Researcher: A loop lysine sits between a hydrophobic patch and a cluster of acidic residues on our target, a DNA-binding NarL/FixJ family response regulator from an unclassified Rhodanobacter. The binder is a 66-residue minibinder.

Target sequence: MNDRLVALIVEDDPGVRGTLVLFVESFPDVDILTAAGFQQASAMIATVARIDLLLCDVMLPGSLSGIDIAEAVAQTHPAAAIVIMSADPQEEIAGLTDRFIFMQKPFGIAELTDVIDNAFLRLRSD

Starting binder sequence: SPAIEAFDKIFGAVMTYSSLKQRSKKRGGPEEEKAALRAMAETLPALVEAVPEPFREDVKRARAEQ

Modelled complex:
Amino acid sequence: MNDRLVALIVEDDPGVRGTLVLFVESFPDVDILTAAGFQQASAMIATVARIDLLLCDVMLPGSLSGIDIAEAVAQTHPAAAIVIMSADPQEEIAGLTDRFIFMQKPFGIAELTDVIDNAFLRLRSD
Amino acid sequence: SPAIEAFDKIFGAVMTYSSLKQRSKKRGGPEEEKAALRAMAETLPALVEAVPEPFREDVKRARAEQ
């Protein structure tokens, strides 16, 4: 029986995106999807069977933000853990809700690990 | 674990870069900072792709032991 979780990483900077991939791949039984912006992410959100974790920058190229992606994930994958990342303080970001986990950059692996561990524990224990 | 500690430093530096890049796009900044950000943006993807498989396996192993 395949008990793999799916993480979607949305980040327009290929070096930052690749670093996040290296980190998430260190967790057991996780498949990783990546997108550079809203159009690519939206297509994936609409077609994949599950998303269990979203790591998404607020600031993306184009007119739509990571909040728009987060809302789409929350709607179509309601059990997903949704992590929003930004250089800005939480108070300056319109559209944040208690549904989203906010992390202000810069952060280290300890902080992100705690968030991901708690999310995966919850998903696997019901 | 030496692999986890090394990765933590790299990860933190990349997150700092990401934060500075966002701030520079939003507010601007000194030309020296913009040049450093461009240099990092140009070199970082290749550095990430070059990370060797034994290092990735060491990180996975160290995490599993926690």

How do they meet?

Modeller: Every structure and effect discussed here is a computed prediction, unverified by measurement. That lysine, target K105, hydrogen-bonds to S18 on the binder's first helix. The same helix lays F7, F11 and M15 on the hydrophobic patch and points lysines at the acidic loops. The second helix crosses target L22 and S26.

Researcher: What's the likely effect of the binder substitution S19R?

Modeller: Likely no real change, so the starting design stays. The first-helix arginine keeps serine's contact with target K105 and reaches target A87. However, binder Q22 loses its hydrogen bond to that alanine's backbone and binder F11 leaves target L112, perhaps offsetting the gain.

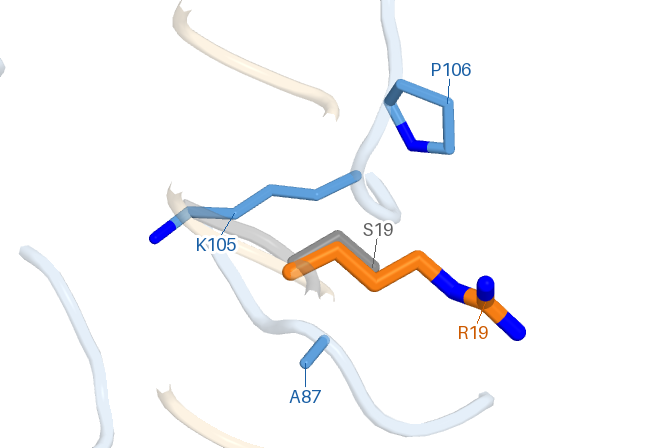
S19R beside target A87, K105 and P106, with the old side chain gray, the new one orange and target residues blue. These views use one predicted model apiece and draw its polar contacts as dashes; the text counts only contacts that most of the models share.

Researcher: V59T: keep or toss, binding-wise?

Modeller: Toss; predicted binding worsens. On the second helix, threonine rests against target S26, which valine only grazes. Losses elsewhere may matter more, including binder D8's hydrogen bond to the target I109 backbone and binder K25's salt bridge with target D12.

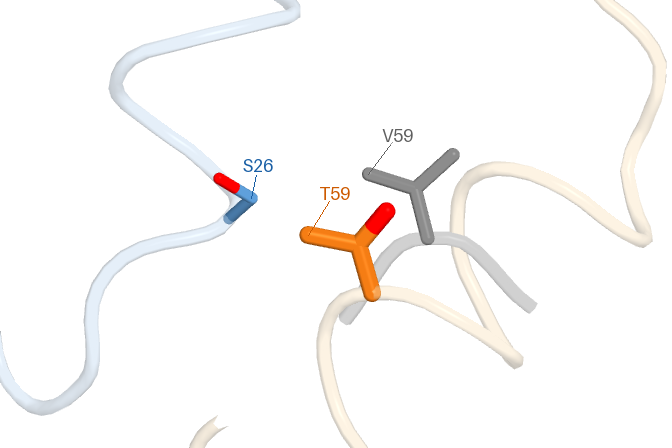
V59T beside target S26.

Researcher: Does R23K undermine what the starting design already does well?

Modeller: No, it is predicted to keep pace, and isn't adopted. The first-helix arginine has no lasting target contact, while lysine leans on target A87. The charge is unchanged, and this contact seems to add little.

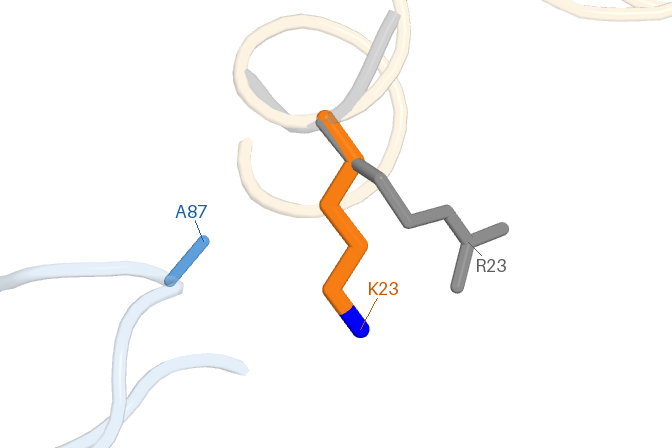
R23K beside target A87.

Researcher: Does the R63I design hold the target more tightly?

Modeller: Seemingly not; its predicted grip loosens. Late in the second helix, arginine hydrogen-bonds to target S26 and T113 and lies against target F27. Isoleucine cannot make those bonds and touches target F23 instead. Binder P45 and V48 also lose contacts, suggesting the helix sits differently.

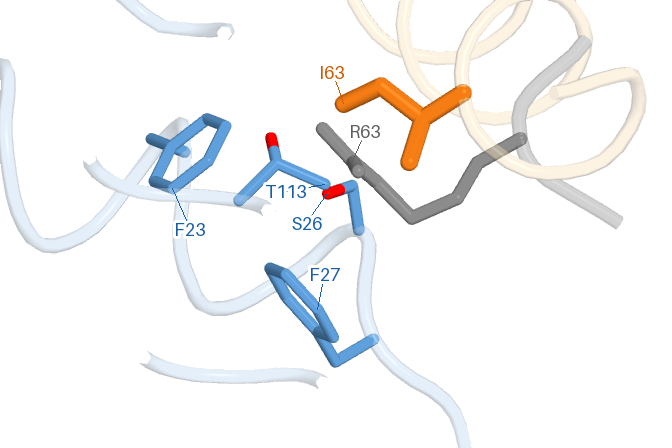
R63I with target F23, S26, F27 and T113.

Researcher: With V59S in the binder, is the complex more or less stable?

Modeller: Less stable, by prediction. Serine, like valine, only brushes target S26. Some contacts appear elsewhere, but binder D8 and R63 lose their hydrogen bonds to target I109 and T113, respectively. Since threonine also fares worse, a hydroxyl here may support the helix's position less well than a nonpolar group.

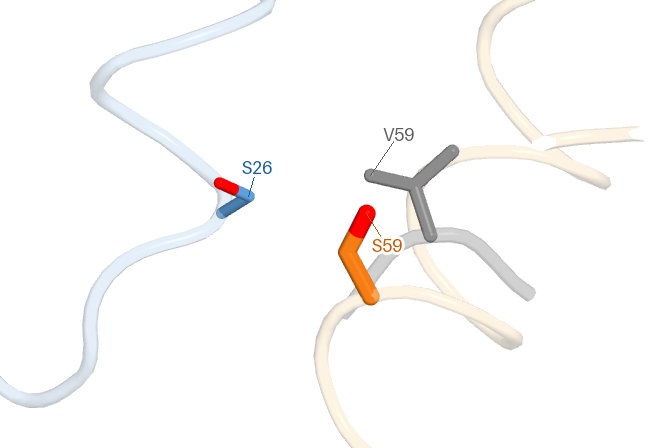
V59S beside target S26.

Researcher: What's the likely effect of K21Y, L44F and R63E together?

Modeller: Likely a loss in binding. Tyrosine gives up the first-helix salt bridge to target D13, and phenylalanine loses the second-helix contact with target G15. Glutamate forfeits arginine's hydrogen bonds and places negative charge near target D117. Each could hurt, but their shares can't be separated.

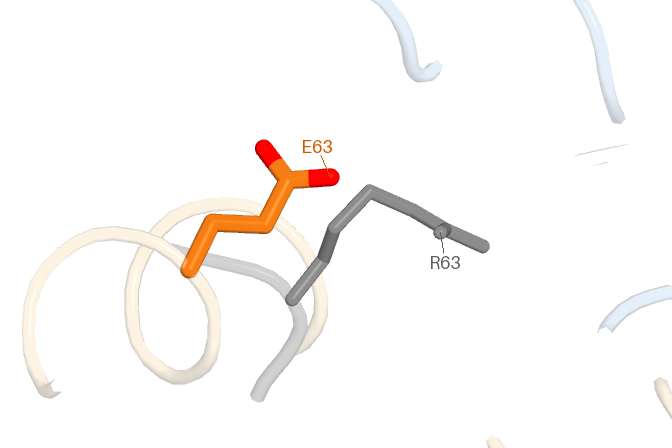
R63E, with the old binder laid onto the new pose and no target residue close enough to draw.

Researcher: Keep or toss I4R?

Modeller: Toss; binding is expected to weaken. Early in the first helix, either side chain merely skims target I109, so the local contacts don't explain it. The cause may be indirect: despite gains elsewhere, binder D8's hydrogen bond and binder K25's salt bridge disappear.

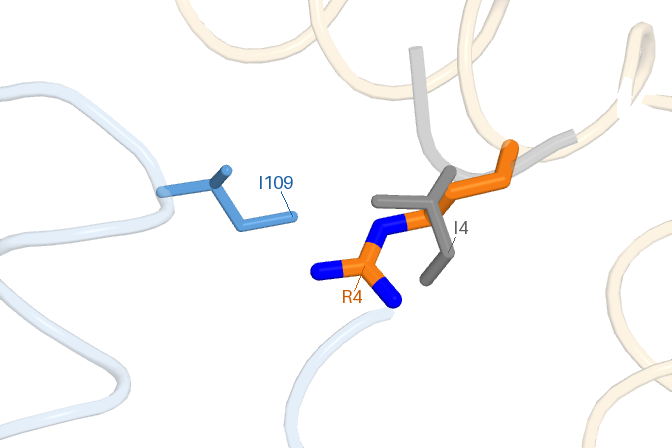
I4R beside target I109.

Researcher: Do Y17F, K25E and L44F together undermine the best design so far?

Modeller: Yes, they undermine its predicted binding. Without its hydroxyl, first-helix residue 17 cannot hydrogen-bond to target D13, and it also leaves target V16. K25E reverses a charge and loses the salt bridge to target D12, while binder F44 still touches target G15. The lost polar pairings are plausible causes, though neither is isolated.

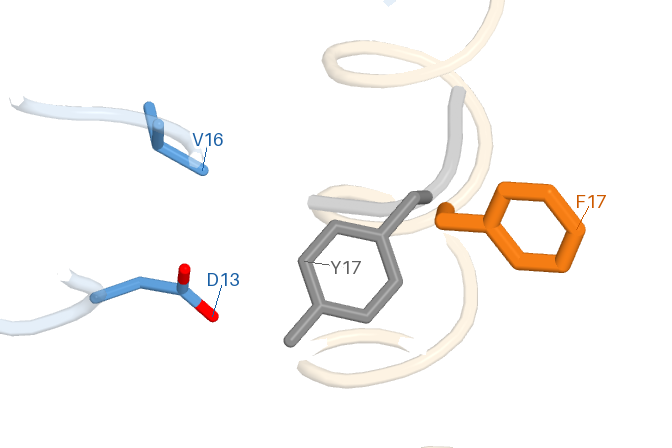
Y17F with target D13 and V16.

Researcher: Does R63T give a tighter hold?

Modeller: Seemingly not; the modelled hold loosens. Threonine makes no stable target contact, presumably being too short to reach arginine's partners, target S26, F27 and T113. Binder D8, L44 and P45 lose interactions too.

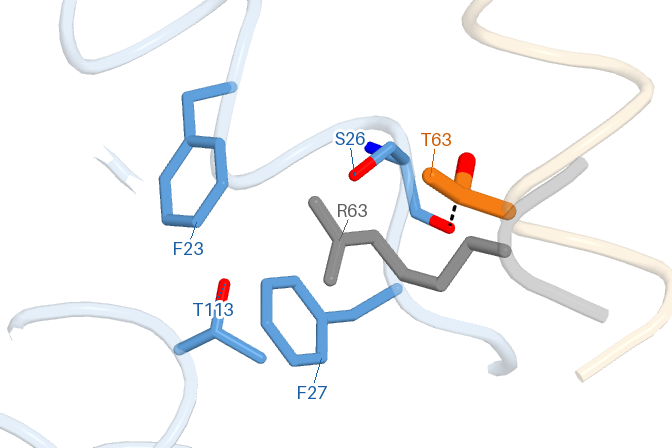
R63T with target F23, S26, F27 and T113.

Researcher: Would F7Y make the complex more or less stable?

Modeller: Less stable in the predictions. The first-helix ring still lies against target L22, F23 and I109, and its new hydroxyl bonds to the target F23 backbone, while binder K25 loses its salt bridge. Burying a polar group in this greasy patch may cost more than the bond repays.

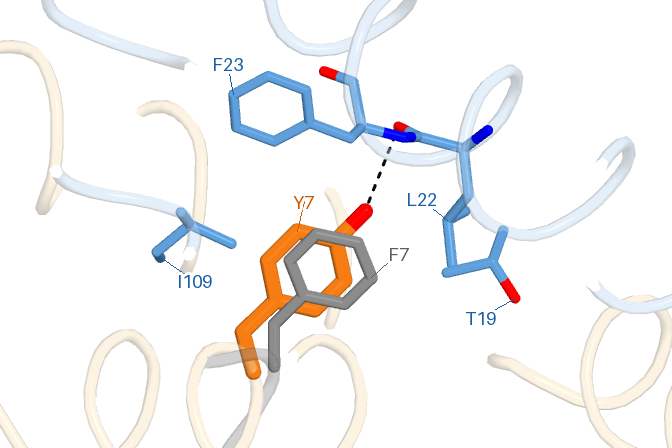
F7Y among target T19, L22, F23 and I109.

Researcher: What's the likely effect of P52K?

Modeller: Likely a large gain in binding, making this the best design so far. The second-helix proline has no lasting target contact, whereas lysine lies against target L22. Binder F55 now meets target L22 and S26, and binder F7 reaches target T19, although binder D8, Y17 and L44 lose interactions. Removing proline's backbone constraint may let the helix settle differently, with lysine's long hydrocarbon stem suiting the leucine.

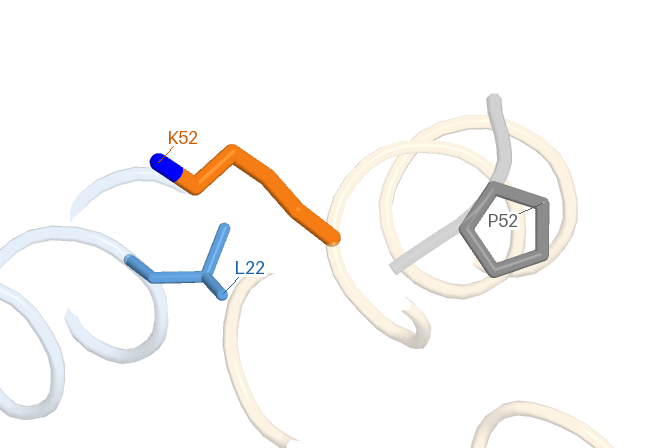
P52K beside target L22, with the old binder laid onto the new pose.

Researcher: On that design, F7I, F11M and K52R together: keep or toss?

Modeller: Toss; computed binding worsens. Isoleucine keeps only target L22, losing target T19, F23 and I109. Methionine retains much of binder F11's footprint but misses target F107 and L112. Arginine still touches target L22, so the missing rings are the likelier cause, though that is an inference.

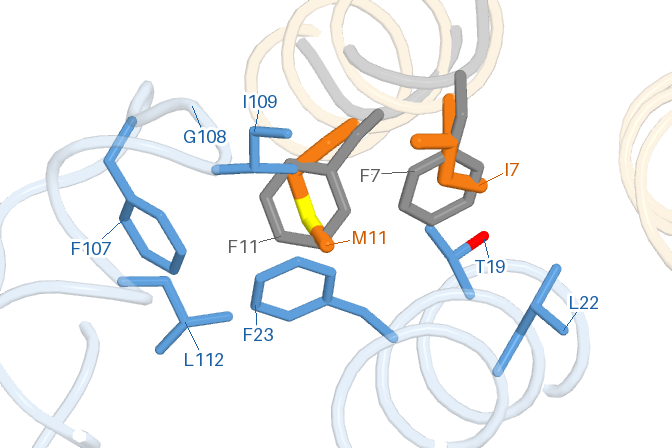
F11M and F7I among target T19, L22, F23, F107, G108, I109 and L112.

Researcher: Does combining S19R, R23K and P45D undermine what the P52K design does well?

Modeller: No, it builds on it, with better predicted binding, and becomes the best design so far. Binder R19 touches target A87 and K105, giving up serine's hydrogen bond to the latter's backbone. Binder K23 trades a backbone hydrogen bond for contact with target A87 and forms a salt bridge with target D88. On the second helix, D45 just grazes target G15, where proline had no firm contact. The charge pairing may help, but S19R and R23K each changed little in the starting design, so the credit belongs to the set.

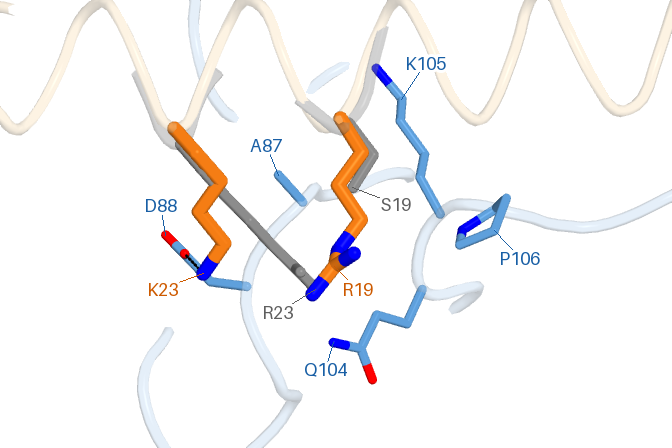
S19R and R23K with target A87, D88, Q104, K105 and P106.

Researcher: Does adding R63K tighten the hold?

Modeller: Seemingly not; the predicted grip stays similar, and arginine remains. In this design it only rests against target P28, without its original hydrogen bonds, so there may be less to lose. Lysine instead bonds to the target S26 backbone.

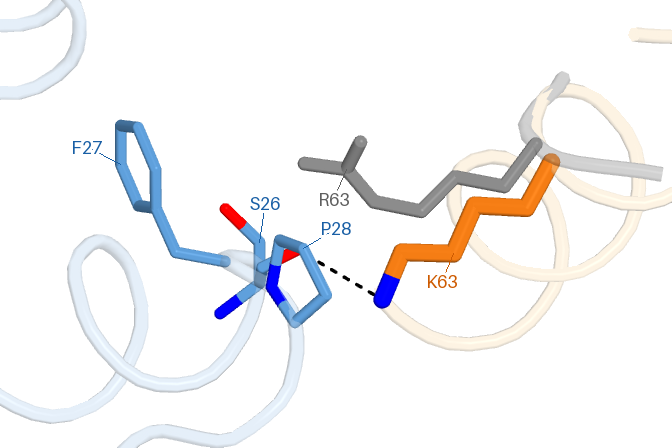
R63K with target S26, F27 and P28.

Researcher: Is the complex more or less stable with T16E?

Modeller: About equally stable, as modelled, so threonine stays. The longer first-helix glutamate settles against target P106, which threonine scarcely reaches, and binder Q22 regains its bond to the target A87 backbone. The new charge finds no partner on the target.

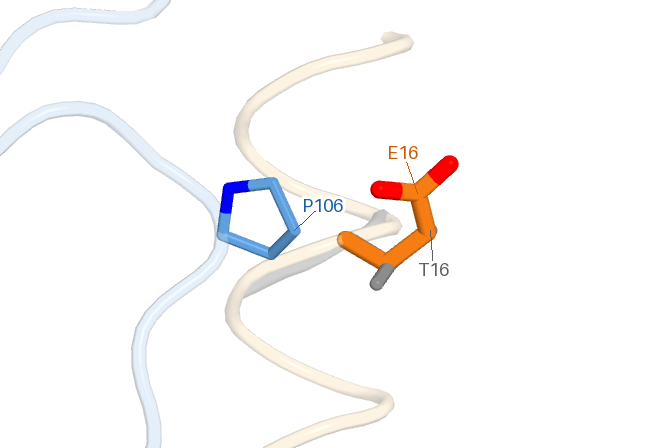
T16E beside target P106.

Researcher: What's the likely effect of R19K, E49D and F55Y together?

Modeller: Likely no real change, and none is carried forward. Lysine keeps arginine's contacts with target A87 and K105. On the second helix, neither acid at 49 engages the target, and tyrosine covers target L22 and S26 as phenylalanine does. These conservative substitutions appear to preserve the same roles.

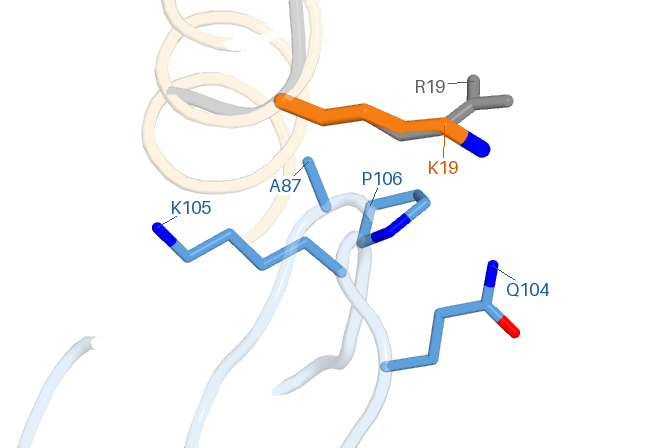
R19K with target A87, Q104, K105 and P106.

Researcher: R63Q: keep or toss?

Modeller: Either; predicted binding is about the same, so arginine stays. Like lysine, glutamine exchanges the target P28 contact for a hydrogen bond to the target S26 backbone. That suggests this design doesn't need a positive charge here.

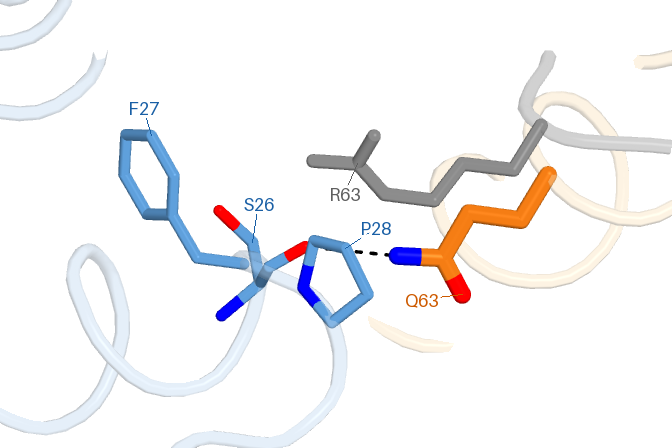
R63Q with target S26, F27 and P28.

Researcher: Does K26R undermine the best design so far?

Modeller: No, it keeps pace in the predictions, without replacing it. At this first-helix position, both side chains touch target M59 and form a salt bridge with target D88. Either long, positive residue seems to serve.

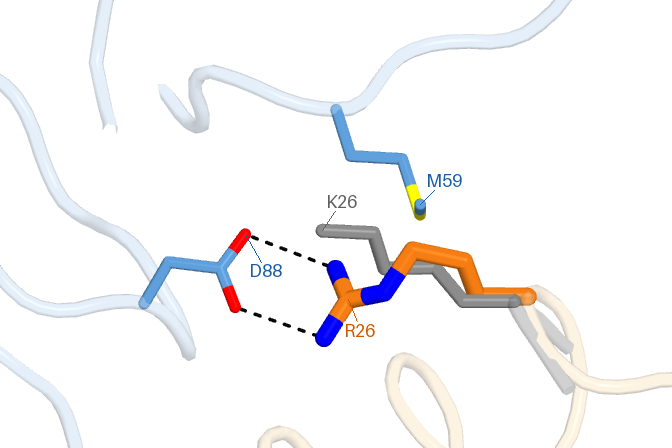
K26R with target M59 and D88.

Researcher: Does the R56Q design hold on more tightly?

Modeller: Seemingly not; its computed grip is similar, and arginine is retained. Glutamine keeps the second-helix contact with target L22 but loses the salt bridge to target E25, implying that this bridge contributes little.

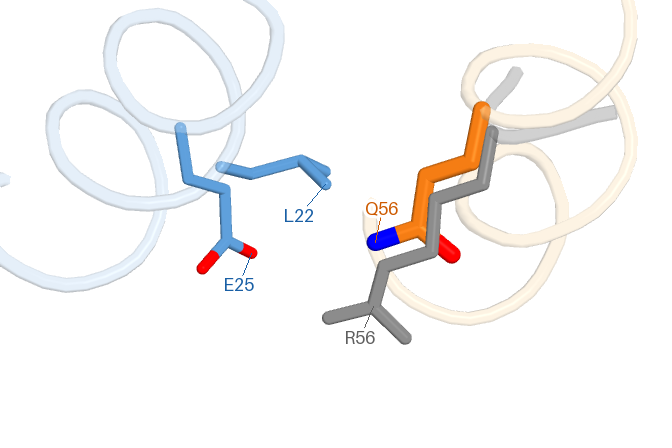
R56Q with target L22 and E25.

Researcher: Which design is best overall?

Modeller: The one carrying P52K, S19R, R23K and P45D. It is predicted to bind far better than the start, with a confidently modelled interface.

Final binder sequence: SPAIEAFDKIFGAVMTYSRLKQKSKKRGGPEEEKAALRAMAETLDALVEAVKEPFREDVKRARAEQ

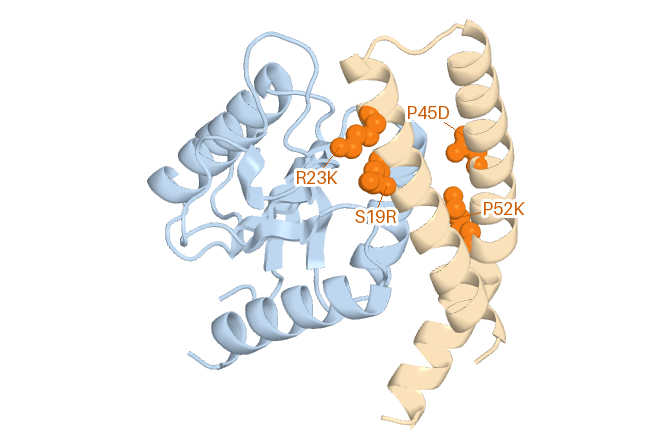
The final complex, with the target pale blue, the binder pale orange and side chains that differ from the start as orange spheres.

Researcher: What does this target want from a binder?

Modeller: The predictions favor a first helix that begins with a hydrophobic face: phenylalanines at binder 7 and 11 against target F23 and I109, with binder V14 and M15 extending the patch. Farther along, they favor polar partners for the target's loops. Binder Y17 and K21 meet target D13, binder S18 bonds to target K105, and binder Q22 bonds to target D57. Long, positive side chains at binder 23 and 26 pair with target D88.

On the second helix, they favor lysine over proline at 52, the clearest single gain, with an aromatic ring at 55 over target L22 and S26. Binder 63 accepts arginine, lysine or glutamine in the final design, whereas isoleucine and threonine fare worse in the starting one.

Judged on the starting design, the things to avoid are tyrosine at 7, arginine at 4, and serine or threonine at 59. More tentatively, because those substitutions come in groups, the predictions disfavor removing the rings at 7 and 11, removing the partners of target D13, and putting negative charge near the target's aspartates.